# Mutating an antibody against bacteriohemerythrin

The target is bacteriohemerythrin from Telmatospirillum sp.: MVTRPLMSWSPDMTVGVAMLDEEHQTLIRLINVLDAIADNGNRVSIETALSELATFAVKHFHDEESFMTRIRYSRLAEHQEQHDEFTTKVQSFLRRLAVEDHSRLVREILQYLEVWWTDHILESDKSFAIEANIA

The starting antibody Fv, numbered sequentially along each chain: VH: QVQLQESGPGLVKPSQTLSLTCTVSGYSIADFSVWNWIRQHPGKGLEWIGYILSNVFTGYNPSLKSRVTISRDTSKNQFSLKLSSVTAADTAVYYCARSYRGESYWGQGTLVTVSS VL: DVVMTQSPLSLPVTLGQPASISCRSSQSLLDSDGKSYLEWFQQRPGQSPRLLIYGVSNRASGVPDRFSGSGSGTDFTLKISRVEAEDVGVYYCYQIWVDTDTFGQGTKLEIK

Every structure and outcome here is a computer prediction, untested by experiment.

## Heavy Y51L, N55I and F57T

With heavy Y51L, N55I and F57T, predicted binding is far weaker than for the starting design, our first incumbent. No reliable pose emerges. Heavy Tyr51 had hydrogen-bonded to target Gln91, and heavy Phe57 had covered a helical patch including target Ala54, Val58 and Leu94. Heavy Asn55 only grazed the target, so losing the rings is the likelier cause.

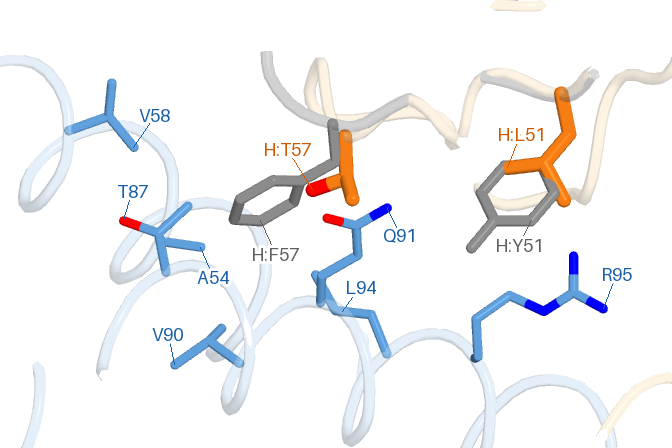
Heavy F57T and Y51L overlaid near target Ala54, Gln91, Leu94 and Arg95, with old side chains gray, new ones orange and the target blue. The close-ups each come from a single predicted structure, whose polar contacts are dashed; the text goes by what most predictions agree on, which may be fewer bonds.

## Heavy F32S and Y51I

Heavy F32S with Y51I is predicted to be very damaging, leaving no convincing complex. In CDR-H1, Phe32 lay against target Glu47, Leu94 and Ala98. Serine offers little nonpolar surface, and isoleucine cannot make tyrosine's hydrogen bond, so either could be responsible.

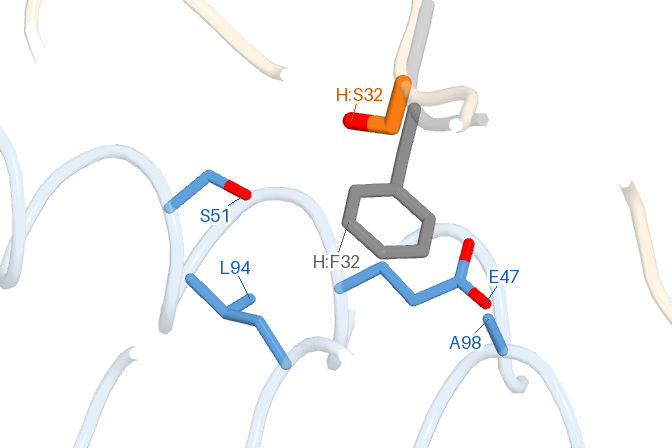
Heavy F32S overlaid near target Glu47, Leu94 and Ala98.

## Light I96M

Light I96M is predicted to be tolerated without gain, so the incumbent stays. Methionine meets target Val99 just as isoleucine did, suggesting that this CDR-L3 position accepts more than one hydrophobic shape.

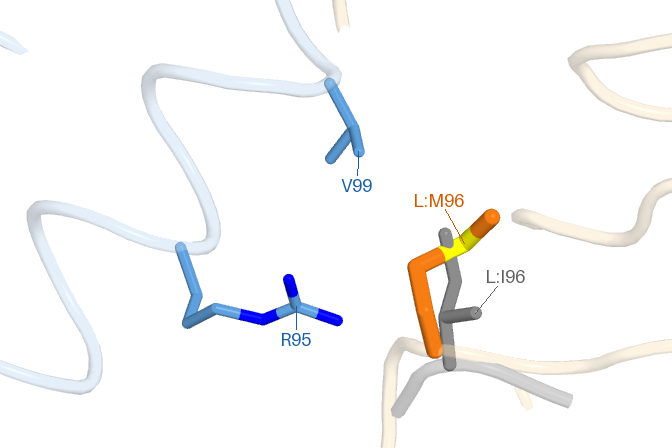
Light I96M with target Arg95 and Val99.

## Heavy N55I and R101G

The mutant carrying heavy N55I and R101G is predicted to bind much worse, and cannot be placed with confidence. In CDR-H3, Arg101 had rested against target Arg43 and hydrogen-bonded to the backbone at target Ala98 and Glu100. Glycine removes the packing and may loosen the loop, though N55I could also contribute.

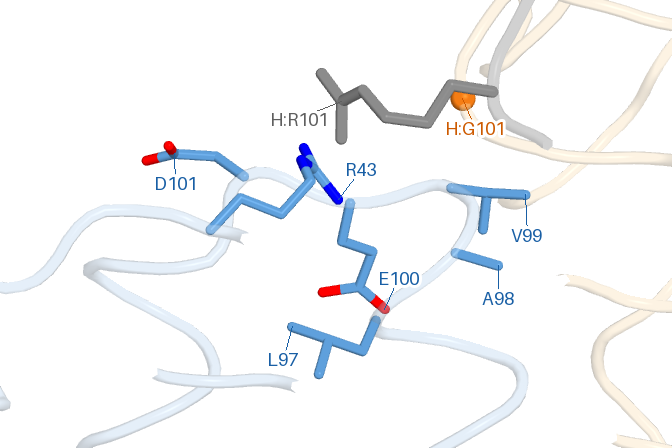
Heavy R101G with target Arg43, Ala98 and Glu100.

## Heavy F32L

Heavy F32L alone makes predicted binding far weaker, with no dependable pose. Leucine is still hydrophobic, so the surface around target Leu94 and Ala98 seems to need the size or flatness of the ring.

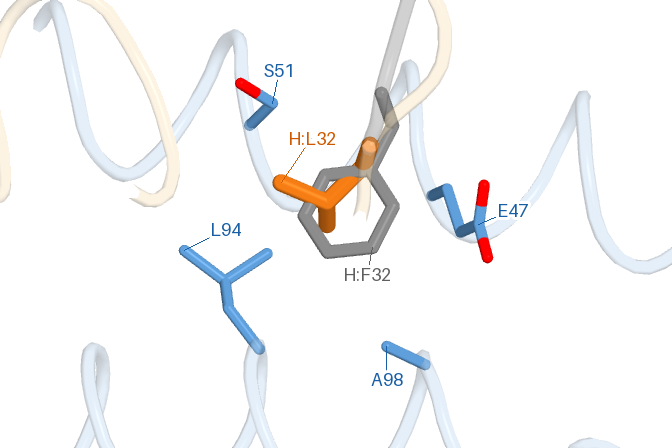
Heavy F32L with target Glu47, Leu94 and Ala98.

## Heavy L53I

Heavy L53I is predicted to bind better and becomes the incumbent. This CDR-H2 residue touches target Leu94 and Arg95 both before and after. Nearby, heavy Phe32 now reaches target Leu97, while heavy Tyr100 loses a hydrogen bond to target Arg43. Branching closer to the backbone may improve the fit, but the contacts explain little.

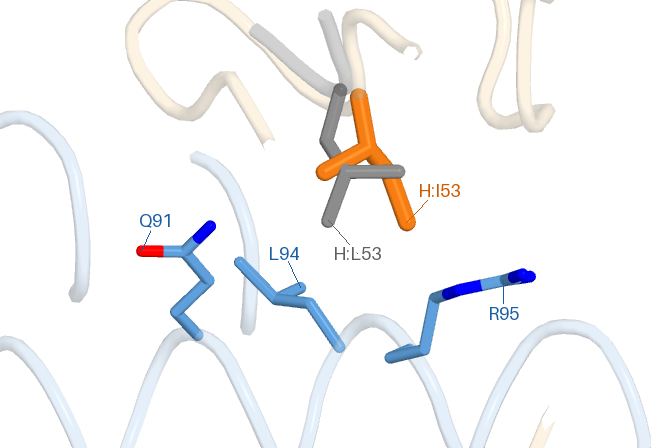
Heavy L53I with target Gln91, Leu94 and Arg95.

## Heavy R101L and light W97G

Pairing heavy R101L with light W97G is predicted to be advantageous, and both are kept. Heavy Arg101 had formed a salt bridge with target Asp101, but sat beside the like-charged target Arg43. Leucine gives up the bridge, avoids the repulsion and packs along target Arg43, Ala98, Val99 and Glu100, keeping the backbone bond to Ala98.

Light Gly97 trades tryptophan's contact with target Arg96 for a backbone hydrogen bond to target Arg95. Light Lys35 also gains a salt bridge to target Glu100. Either mutation could account for the improvement.

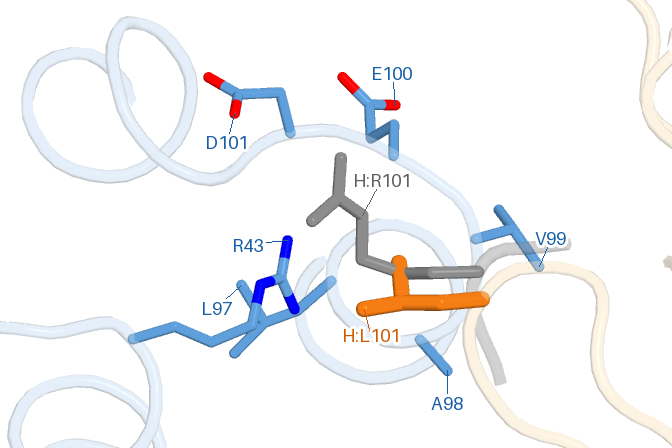
Heavy R101L with target Arg43, Ala98, Val99, Glu100 and Asp101.

## Heavy Y100R and light D31N

Predicted binding is weaker with heavy Y100R and light D31N. Arginine replaces tyrosine's hydrogen bond and packing at target Glu47 with a salt bridge, but brings positive charge near target Arg43. Light Asn31 removes a like-charge pairing with target Glu100, yet light Lys35 loses its bridge there. These costs may outweigh the gains.

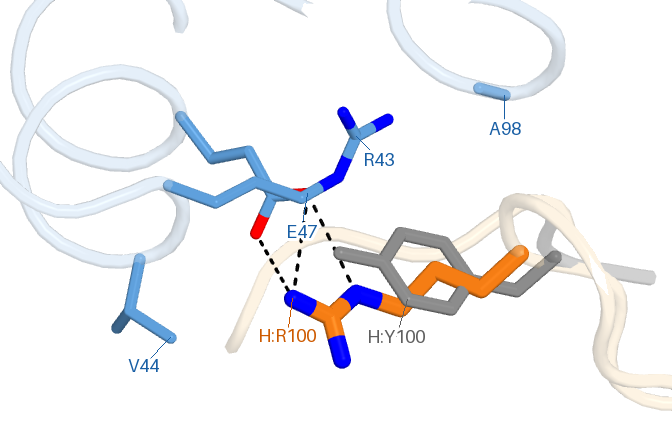
Heavy Y100R with target Arg43 and Glu47.

## Heavy V34Q and F57T

Heavy V34Q plus F57T is predicted to bind far worse. Where valine only brushed the target, heavy Gln34 hydrogen-bonds to target Arg95 and Ala98. But heavy Thr57 keeps none of the ring's contacts, the pose shifts, and heavy Tyr51 lets go of target Gln91. New polar bonds apparently cannot repay the lost packing.

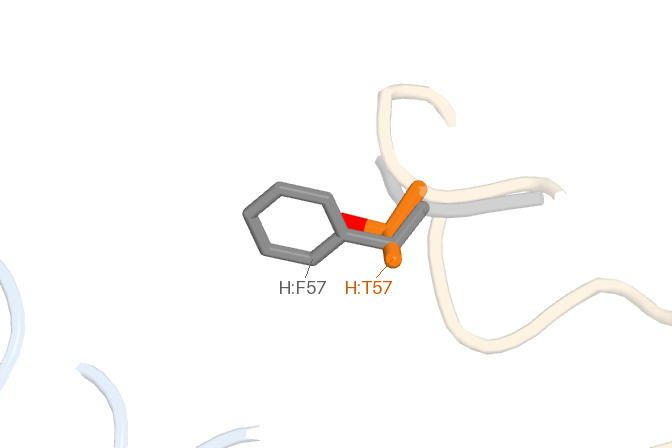
Heavy F57T in an overlay of the two binders, with no target residues drawn.

## Heavy F32M and light D101Y

Combining heavy F32M with light D101Y is predicted to be severely damaging, and yields no trustworthy pose. Methionine swaps a rigid ring for a flexible chain, while tyrosine cannot form light Asp101's salt bridge to target Arg95. Both losses may matter.

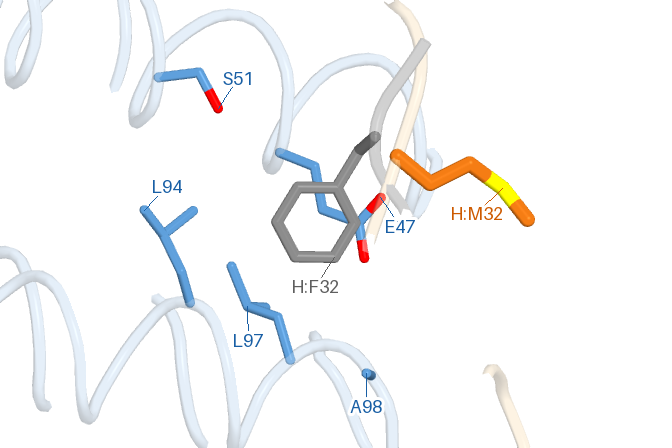
Heavy F32M with target Glu47, Leu94, Leu97 and Ala98.

## Heavy F32V, Y51F and F57M

Heavy F32V, Y51F and F57M together leave predicted binding much weaker and the pose uncertain. All are hydrophobic, but two rings are gone, as is the hydroxyl available to target Gln91. Given F32L, the small valine is a strong suspect.

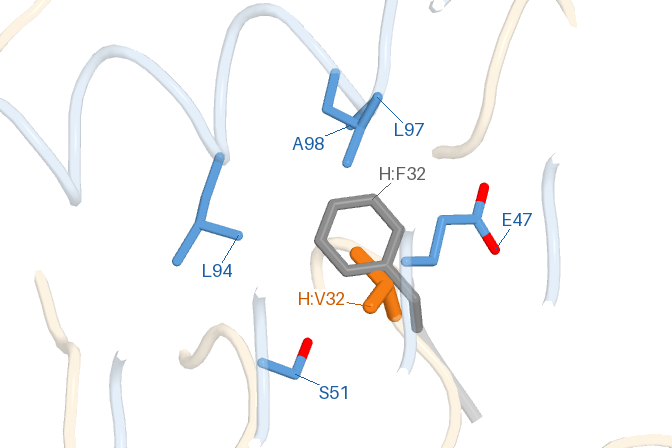
Heavy F32V overlaid near target Glu47, Leu94, Leu97 and Ala98.

## Heavy V56Q, Y100N and L101E

The heavy V56Q, Y100N and L101E mutant is predicted to bind far worse, with no credible pose. Heavy Val56 had packed against target Thr55 and Val58, heavy Tyr100 against target Glu47, and heavy Leu101 against target Val99 and its neighbors. Polar replacements probably weaken that packing, and the glutamate may be repelled by target Glu100 and Asp101.

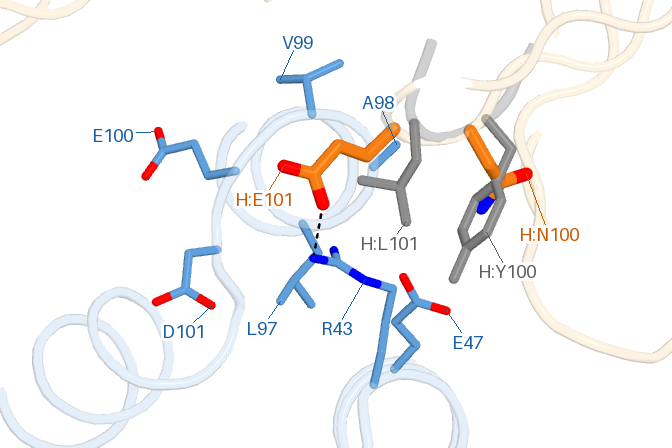
Heavy L101E and Y100N with target Arg43, Glu47, Val99, Glu100 and Asp101.

## Heavy S33A, light S32D and light T100S

Predicted binding is stronger with heavy S33A, light S32D and light T100S, giving a new incumbent. None of the old residues touched the target consistently, and the only new interaction puts light Asp32 near the like-charged target Glu108. The contacts do not explain this gain.

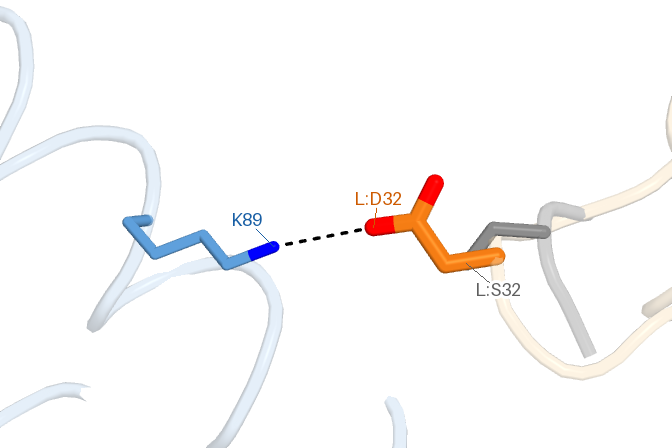
Light S32D with target Lys89.

## Heavy S54V and N55G

Heavy S54V with N55G is predicted to bind better, and both carry forward. Heavy Val54 packs against target Ser51 and Leu94, which serine merely skimmed, plausibly extending the hydrophobic core of the interface. Heavy Gly55 drops a faint contact with target Thr55 and may help CDR-H2 turn. Their contributions cannot be separated.

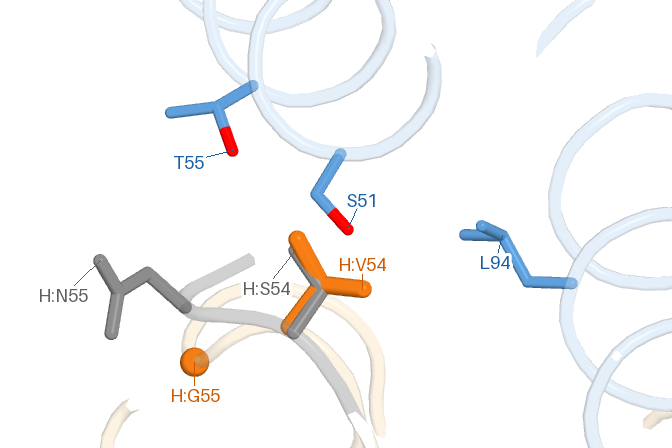
Heavy S54V and N55G with target Ser51, Thr55 and Leu94.

## Light Y37H and V98D

Light Y37H with V98D is predicted to be roughly neutral, and neither is kept. Histidine preserves tyrosine's hydrogen bond to target Glu100 and its contact with target Val99. Aspartate loses most of valine's packing on target Gln91 and Ser92, suggesting that this contact is dispensable or compensated.

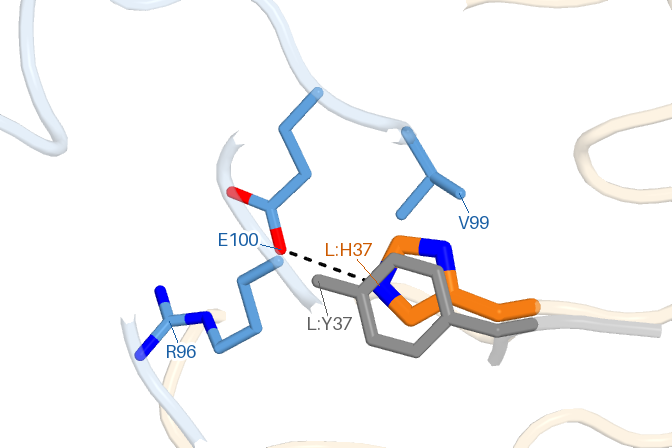
Light Y37H with target Arg96, Val99 and Glu100.

## Heavy F32K

On its own, heavy F32K is predicted to be highly damaging, and no firm pose is found. Although lysine could in principle pair with target Glu47, its charged, flexible chain is probably a poor cover for target Leu94, Leu97 and Ala98.

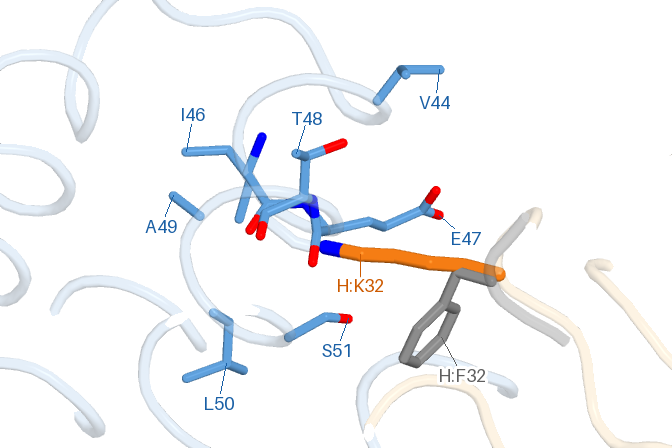
Heavy F32K overlaid near target Glu47, Leu50 and Ser51.

## Heavy Y51G and L101M

Heavy Y51G with L101M is predicted to bind worse. Methionine reproduces leucine's contacts, whereas glycine loses tyrosine's hold on target Gln91 and Arg95, making Y51G the likelier cause. The light chain's salt bridges to target Arg96 and Glu100 also disappear.

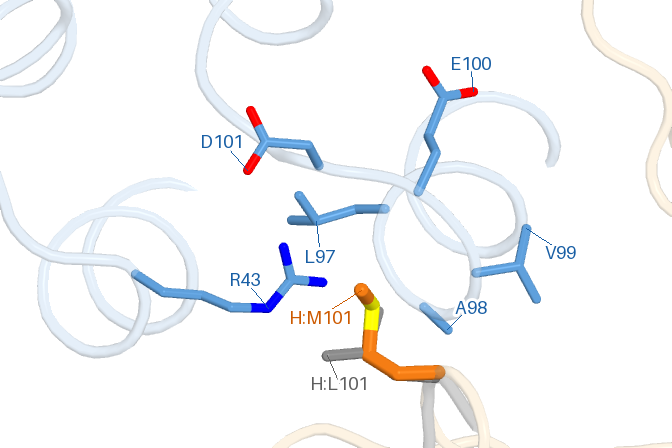
Heavy L101M with target Arg43, Ala98, Val99 and Glu100.

## What this target wants

The best design carries heavy S33A, L53I, S54V, N55G and R101L, with light S32D, W97G and T100S. It has a confidently modelled interface and is predicted to bind far better than the start.

Its sequence: VH: QVQLQESGPGLVKPSQTLSLTCTVSGYSIADFAVWNWIRQHPGKGLEWIGYIIVGVFTGYNPSLKSRVTISRDTSKNQFSLKLSSVTAADTAVYYCARSYLGESYWGQGTLVTVSS VL: DVVMTQSPLSLPVTLGQPASISCRSSQSLLDDDGKSYLEWFQQRPGQSPRLLIYGVSNRASGVPDRFSGSGSGTDFTLKISRVEAEDVGVYYCYQIGVDSDTFGQGTKLEIK

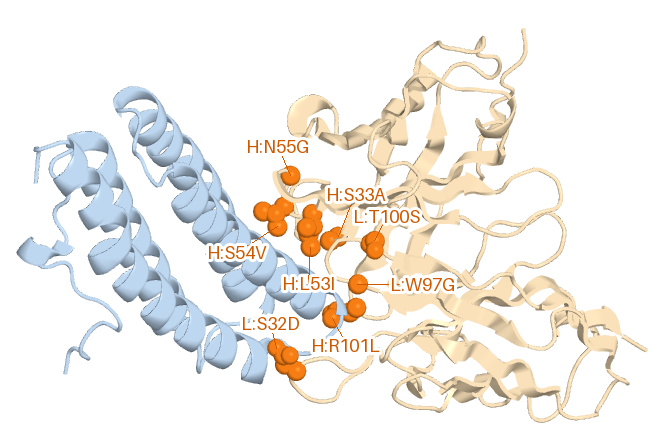
The final complex, with the target pale blue, the binder pale orange and mutated side chains as orange spheres.

The predictions favor hydrophobic cover for the helical surface around target Leu94. Heavy Phe32 has the clearest support, since leucine and lysine each fail there as single mutations. Heavy Phe57 and Tyr51, which both meet target Gln91, also look worth keeping, though they were only changed in combinations. Between these rings, compact branched side chains do well at heavy 53 and 54.

In CDR-H3, the predictions favor tyrosine at heavy 100 facing target Glu47, and a nonpolar residue such as leucine at heavy 101, with its backbone bonded to target Ala98. The light chain supplies complementary charges: Asp101 for target Arg95, Asp31 and Asp33 for target Arg96, and Lys35 for target Glu100.

The changes to avoid, by these predictions, are replacing the heavy chain's interface rings, adding positive charge beside target Arg43, and giving up broad packing for new polar contacts.